A phenylalanine set in a surface loop marks this site on FetA, a probable iron export ATP-binding protein. Around it lie polar loop residues, a short strand, and helices bearing both hydrophobic and charged side chains. The binder is a 63-residue miniprotein that lays two helices across this surface.

Target sequence: MQENSPLLQLQNVGYLAGDAKILNNINFSLRAGEFKLITGPSGCGKSTLLKIVASLISPTSGTLLFEGEDVSTLKPEIYRQQVSYCAQTPTLFGDTVYDNLIFPWQIRNRQPDPAIFLDFLERFALPDSILTKNIAELSGGEKQRISLIRNLQFMPKVLLLDEITSALDESNKHNVNEMIHRYVREQNIAVLWVTHDKDEINHADKVITLQPHAGEMQEARYELA

Starting binder: MKLTKKEKSKIKMLKFLYKSERQTKKRIEEMLKAGEITKEEAEEMLGELVHLVIGYKRAHLTN

Predicted structure:
Amino acid sequence: MQENSPLLQLQNVGYLAGDAKILNNINFSLRAGEFKLITGPSGCGKSTLLKIVASLISPTSGTLLFEGEDVSTLKPEIYRQQVSYCAQTPTLFGDTVYDNLIFPWQIRNRQPDPAIFLDFLERFALPDSILTKNIAELSGGEKQRISLIRNLQFMPKVLLLDEITSALDESNKHNVNEMIHRYVREQNIAVLWVTHDKDEINHADKVITLQPHAGEMQEARYELA
Amino acid sequence: MKLTKKEKSKIKMLKFLYKSERQTKKRIEEMLKAGEITKEEAEEMLGELVHLVIGYKRAHLTN
């Protein structure tokens, strides 16, 4: 019998930027195989919430648990191997796309496997000729997909996505959405996804709306058609 | 002094991580100056880079 314990738990998490209350008393959990979408008005703290969960910034109050342990007691490098963050404007390394696709292999002292990253390029509708392209020449949508591929070659337990389809056309947006949902179902990863895209929101099973006035999080009821 | 295969690999990895960090910091600063990213985006990218690189430097040093 498998235990279905939460991977992530936020207990009364708050965040103050100076005197500004960005997040207030956030309570939330995320289990393996769950896909939760976060929405809300611009400036309501969605990206701040993801950055806290990603351990890129510390909450000013409350507790974040990963697999039952307080994240503040974990080594960040170990935690971030299990909880990956894909920013809307991702950090790309080196000179070329190739440099970015082999980077996760290099930092693990492993020989890059072209069969793996070439398969990902195909899945994300990118030609293998992109490998030699300079990262300065990439479109925003190409950067977003390359960043995703980089993070997915060593699959995390939790994937945090911050408007990662915002620069994609509709065809690529649908493709990325379908692949992420497939990974959730087939590889039992957990996903927390911030978006303003109405189609992505309308097709989500669980939608969490972050309220700007009190920084309060509410889990919305499912809309069954 | 002759270095072992493990020591040579470790030095190579650390040099790679240092160069990657420096090159990427320069690129982020150039993007900020060019108006391609905001100050907040640049700070986020720099924070992510530092945390990622430091994490792997620590893991590599403890092996």

Every structure and every effect on binding described here is computed, not measured. Each mutant is compared with the parent sequence, the best design up to that point.

## Mutant 1: R27W+L52T

Once R27W+L52T is in the sequence, predicted affinity is lower. In the parent, Arg27 hydrogen-bonds to the backbone of target Gly94 and rests against Ile135, while binder Leu52 meets target Phe93. The mutant cannot be placed reliably. Losing either arginine's flexible donor or leucine's hydrophobic reach could be responsible, and the parent stays.

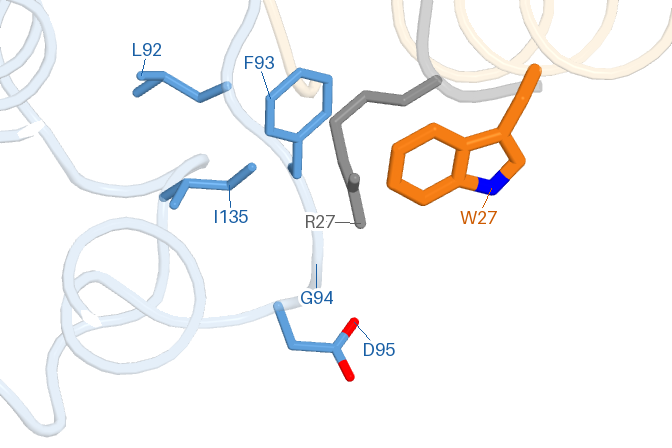
R27W laid onto the parent's pose near target Phe93, Gly94 and Ile135, with the old side chain gray, the new one orange and target residues blue. These views use one predicted model apiece and draw its polar contacts as dashes; the text goes by what most predictions agree on, which may be fewer bonds.

## Mutant 2: L17S

Binding under L17S is predicted to be impaired. Binder Leu17 only grazes target Ile107, and the mutant's position is uncertain, so contacts explain little. Serine, being small, polar and a poorer helix former, may give the first helix less support. Leucine is retained.

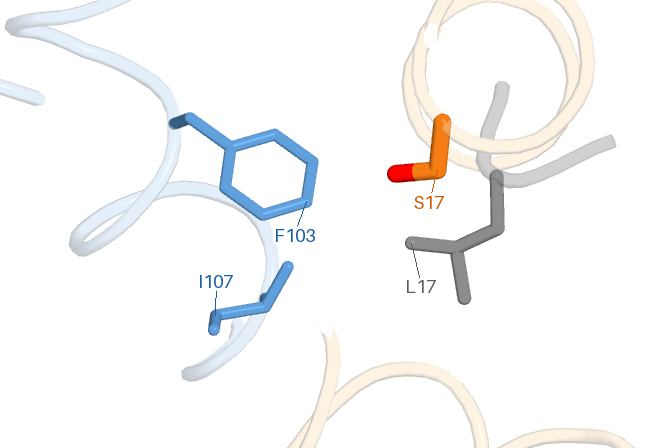
L17S beside target Phe103 and Ile107.

## Mutant 3: F16Q+E48L

In silico, F16Q+E48L should lower affinity for the target. It removes both the ring that lies against target Phe103 and Gln106 and the carboxylate that hydrogen-bonds to target Thr91. No dependable complex emerges, the two losses cannot be separated, and neither replacement is kept.

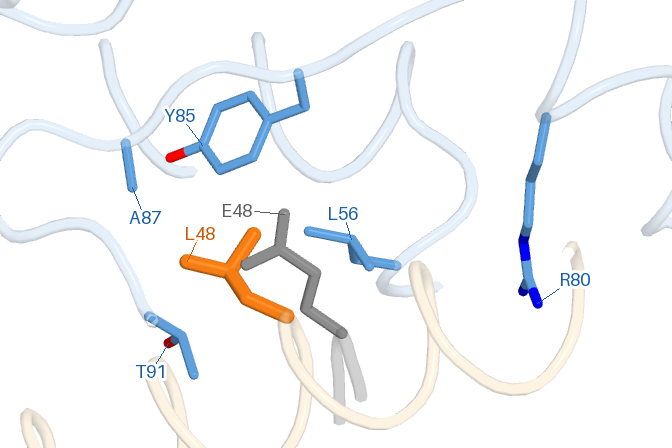
E48L among target Tyr85, Ala87 and Thr91.

## Mutant 4: F16T+E44W

The model indicates that F16T+E44W weakens the interface. Besides losing Phe16, the binder gives up Glu44, which forms a salt bridge with target Lys51 and a hydrogen bond with Tyr85, though it lies near the target's acidic Asp162. Any relief of that repulsion appears insufficient. The new contacts are unresolved, and the parent stands.

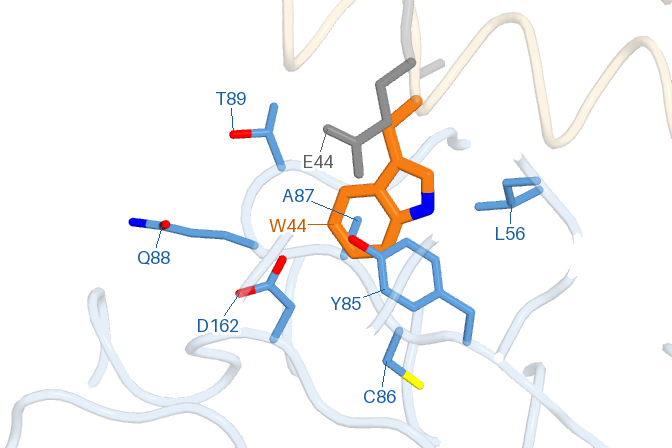
E44W laid onto the parent's pose near target Tyr85, Thr89 and Asp162.

## Mutant 5: F16A+E44K

Modeling suggests that F16A+E44K loosens binding relative to the parent sequence. Alanine offers target Phe103 little surface, and lysine puts a positive charge where glutamate pairs with target Lys51. Both are plausible costs, although the mutant has no trustworthy geometry to confirm them. It is set aside.

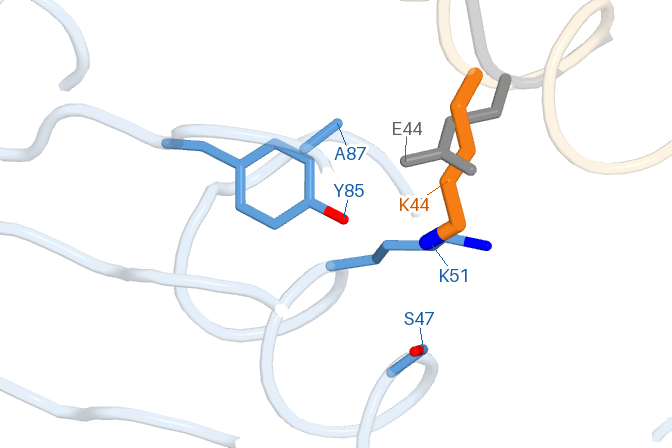
E44K laid onto the parent's pose near target Lys51 and Tyr85.

## Mutant 6: F16A+Q23T

With F16A+Q23T in place, affinity is expected to fall. The parent's Gln23 touches target Gly94 and hydrogen-bonds to Asp95, a distance threonine may not span. The mutant's placement is doubtful, and it is dropped. Each pair that removes binder Phe16 has fared worse, which implicates the ring without isolating it.

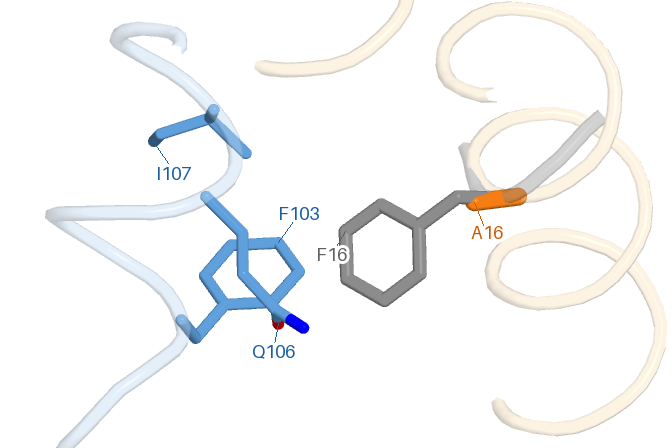
F16A laid onto the parent's pose beside target Phe103, Gln106 and Ile107.

## Mutant 7: M13Y+E44R

Computed binding under M13Y+E44R is impaired. Tyrosine replaces a flexible methionine lying along target Gln106 and Ile107, and arginine reverses the charge facing target Lys51. Repulsion is a reasonable suspect, but without a settled complex a poor tyrosine fit cannot be excluded. The parent remains.

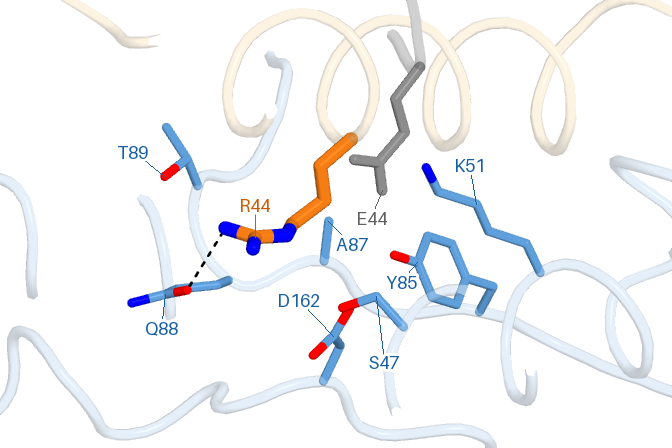
E44R near target Lys51, Tyr85 and Asp162.

## Mutant 8: T24I+R27D

By calculation, T24I+R27D should reduce affinity. In the parent, Thr24 contacts target Phe93 and binder Arg27 bonds to the target backbone at Gly94. Isoleucine might suit an aromatic neighbor, but the short, acidic aspartate is unlikely to reproduce arginine's bond. Neither new side chain can be located with assurance, and neither is kept.

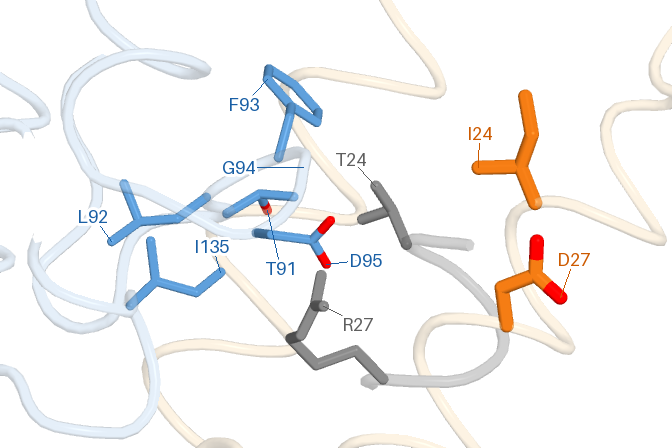
T24I+R27D laid onto the parent's pose near target Phe93, Gly94 and Asp95.

## Mutant 9: L49I+H51E

According to the model, L49I+H51E weakens the interface. The parent's Leu49 sits against target Phe93, and its His51 against target Leu56 and Arg80. Although glutamate could in principle pair with that arginine, no convincing arrangement appears. Altered branching or the missing imidazole may be the cause. The starting binder remains the parent.

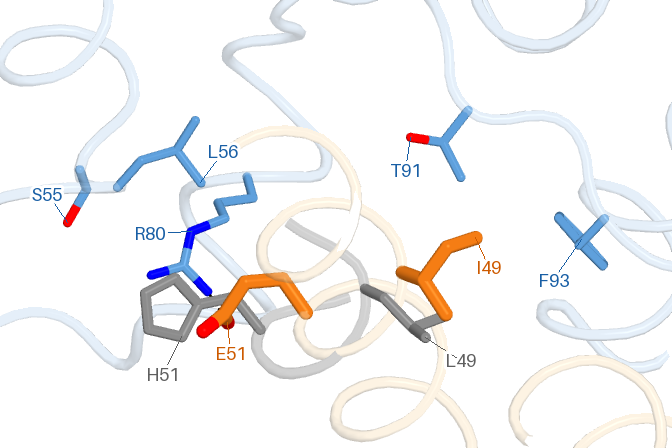
L49I+H51E with target Leu56, Arg80 and Phe93.

## Mutant 10: V50I+R58G

The modeled complex suggests that V50I+R58G tightens binding greatly. Binder Val50 has no steady contact, and Ile50 merely brushes target Arg80. Binder Arg58 forms a salt bridge with target Glu77, whereas Gly58 scarcely reaches Glu77 or Gln81.

These local changes do not explain the gain, but the whole binder shifts. Its Ser20 now meets target Phe103, and its Glu48 lies against target Tyr85 and bonds to the Ala87 backbone. In exchange, binder Phe16 leaves target Gln106, binder Arg27 leaves target Ile135, and binder Gln23 loses its bond to target Asp95. The new seating probably supplies the benefit, though neither replacement can claim it alone. Both enter the parent sequence.

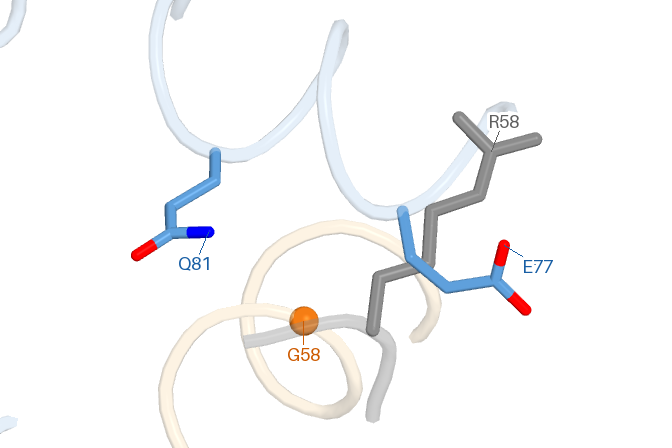
R58G near target Glu77 and Gln81, with the old binder laid onto the new pose.

## Mutant 11: H51F+K57R

Once H51F+K57R is introduced, predicted affinity is far lower. The parent's His51 now hydrogen-bonds to the backbones of target Ala54 and Val83, surrounded by Arg80, Ser84 and Tyr85. Phenylalanine can make neither bond. That seems the likelier cost, since K57R preserves the charge that pairs with target Glu77, but the mutant's structure is too uncertain to tell. It is discarded.

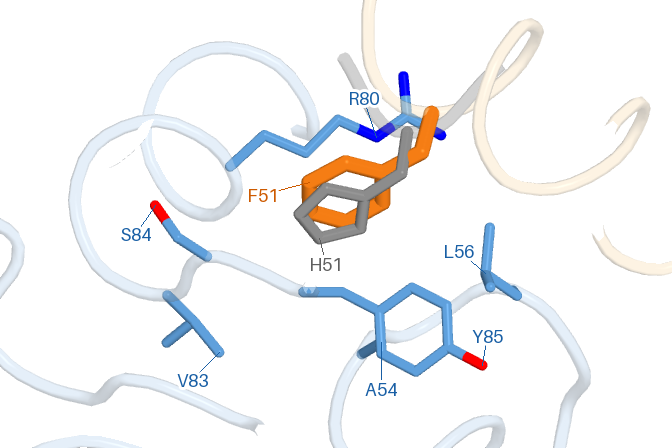
H51F among target Ala54, Arg80, Val83 and Tyr85.

## Mutant 12: E48Y+G58E

Modeled binding under E48Y+G58E is severely impaired. Binder Glu48 hydrogen-bonds to target Ser147 and to the backbones of Ala87 and Thr91, a network that a bulky phenol is unlikely to preserve. G58E may also bring a like charge toward target Glu77. No credible binding mode results, and the parent is unchanged.

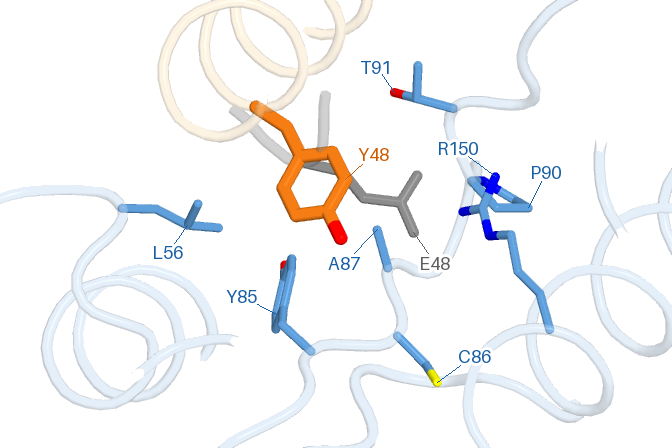
E48Y among target Tyr85, Ala87, Pro90 and Thr91.

## Mutant 13: M13R+I54D

In silico, M13R+I54D should raise affinity. Where binder Met13 simply touches target Gln106 and Ile107, Arg13 bonds to the Ile107 backbone and contacts Asn109. Binder Asp54 keeps isoleucine's contacts with target Pro76 and Arg80 and adds a salt bridge to the latter, despite the nearby charge of Glu77.

Elsewhere, binder Phe16 regains target Gln106, and binder His60 loses its bond to the Ile107 backbone. Either new polar interaction could account for the gain, and both replacements are carried forward.

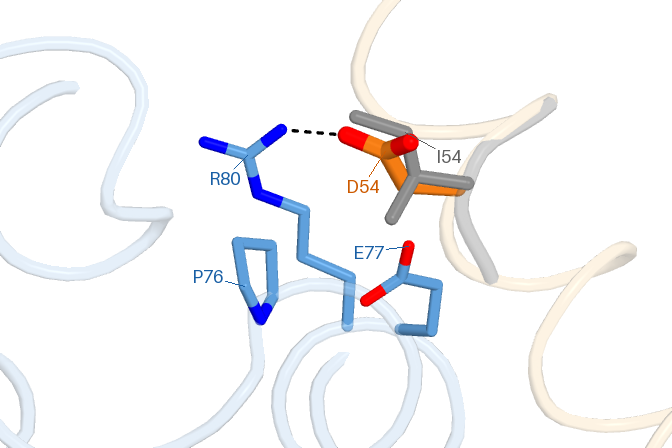
I54D with target Pro76, Glu77 and Arg80.

## Mutant 14: H60I

The model finds that H60I strengthens the interface. Both side chains rest on target Ile107, but histidine no longer has its backbone hydrogen bond there. An aliphatic residue presumably makes the better partner for what is now a hydrophobic contact. H60I joins the parent sequence.

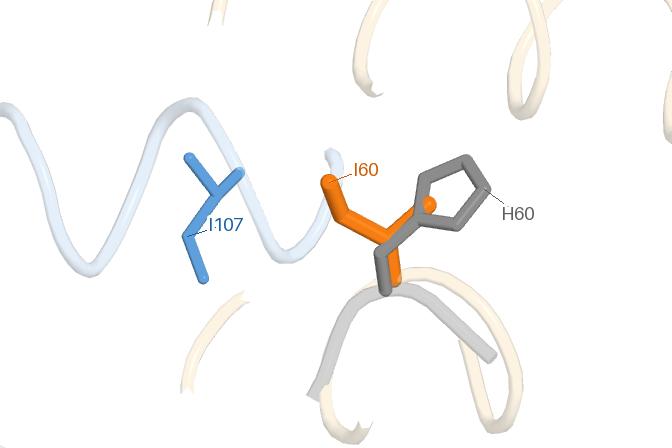
H60I against target Ile107.

## Mutant 15: E41Q

The computed complex suggests that E41Q does not appreciably change binding. Glutamate and glutamine both lean on target Thr89, so the charge seems to matter little here. The parent keeps Glu41.

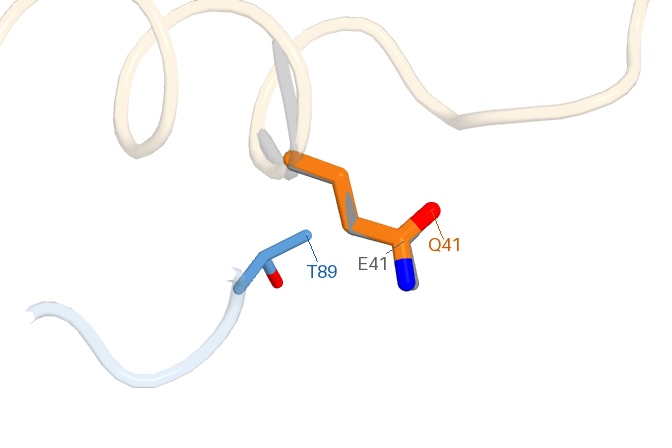
E41Q beside target Thr89.

## Mutant 16: R27I+L52W

With R27I+L52W in the sequence, expected affinity is lower. Binder Ile27 loses arginine's bond to target Gly94 and finds no lasting partner. Binder Trp52 extends beyond leucine's contact with target Phe93 to Phe103 and Arg150. The binder's Thr24 gains contact with Phe93 and its Glu48 gains a bond to target Thr91, but its Leu49 and Tyr56 both leave Phe93.

The large indole may displace useful neighbors, or the lost backbone bond may dominate. Neither replacement is adopted.

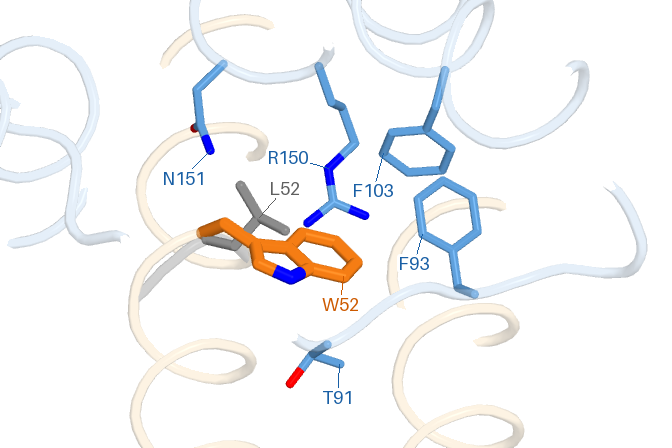
L52W among target Phe93, Phe103 and Arg150.

## Mutant 17: I50F+Y56F

Predicted binding under I50F+Y56F is essentially preserved. Binder Phe56 keeps tyrosine's contacts with target Phe93, Phe103, Pro104 and Ile107, suggesting that the ring does the work. Binder Phe50 lies against target Leu56 and Arg80, where isoleucine only skims Arg80.

Binder Val53 also reaches Phe93, while binder Asp54 leaves target Pro76 and bonds to the backbone of Glu77, close to its like charge. These adjustments bring no net advantage, and the parent stays.

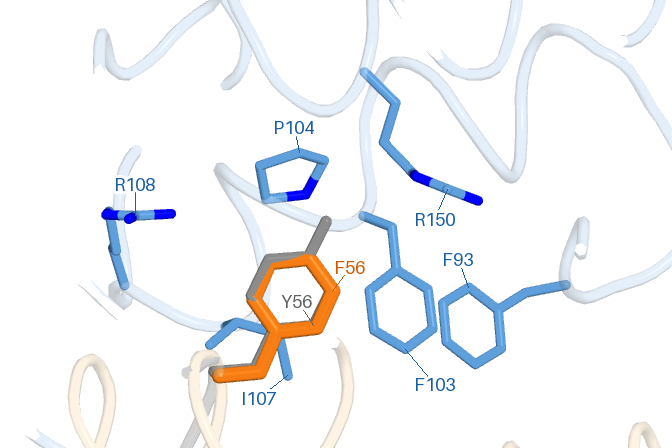
Y56F among target Phe93, Phe103, Pro104 and Ile107.

## Mutant 18: E41D+Y56F

In silico, E41D+Y56F should leave affinity about the same. Binder Phe56 again retains tyrosine's contacts, while the shorter Asp41 nearly loses touch with target Thr89. Binder Glu44 gains contact with target Ala87 and a bond to the Gln88 backbone but approaches the acidic Asp162, effects that may cancel. The parent is retained.

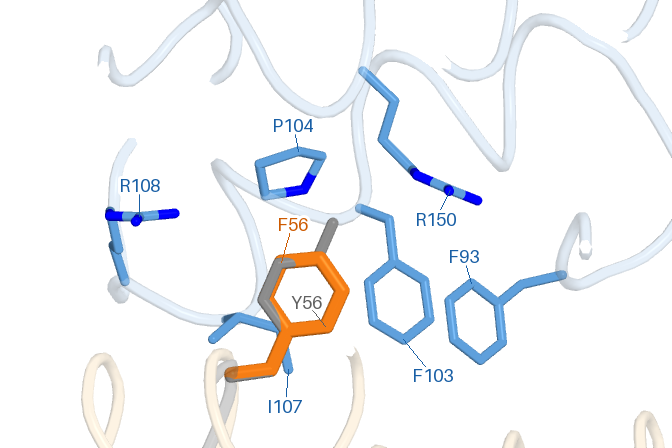
Y56F with target Phe93, Phe103, Ile107 and Arg108.

## The resulting design

The best design overall is mutant 14, which carries M13R+V50I+I54D+R58G+H60I. It has a confidently modeled interface and is predicted to bind far better than the start.

Final binder: MKLTKKEKSKIKRLKFLYKSERQTKKRIEEMLKAGEITKEEAEEMLGELIHLVDGYKGAILTN

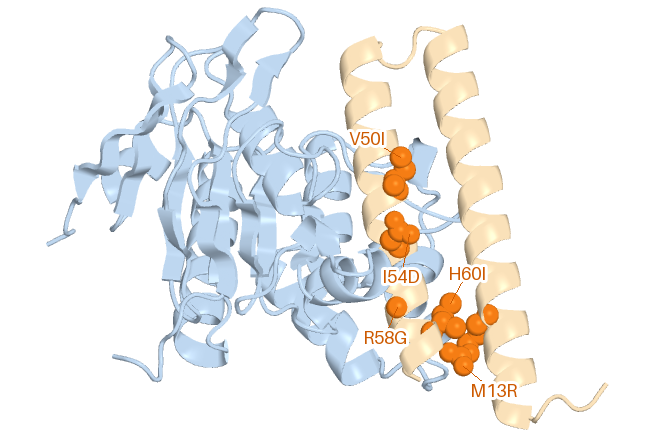
The final complex, with the target pale blue, the binder pale orange and side chains that differ from the start as orange spheres.

## What FetA asks of a binder

The predictions favor hydrophobic cover over target Phe93, Phe103 and Ile107. The binder supplies it with aromatic rings at 16 and 56, leucines at 17, 49 and 52, and isoleucine at 60. Single replacements support the choices at 17 and 60. The hydroxyl at 56 and the charge at 41 appear dispensable.

Around this patch, they favor polar side chains that bond to the target backbone: the binder's Glu48 and His51 above all, along with Arg13, Arg27 and Glu44. An aspartate at 54 complements target Arg80, and the preferred seating comes with binder Ile50 and Gly58 together, even at the price of a salt bridge. These assignments rest on paired replacements and are correspondingly less certain.

On the same evidence, the changes to avoid are small or polar residues at 16 and 17, positive charge or tryptophan at 44, loss of arginine at 27, threonine or tryptophan in place of Leu52, and especially bulky rings that cannot reproduce the hydrogen bonds at 48 and 51.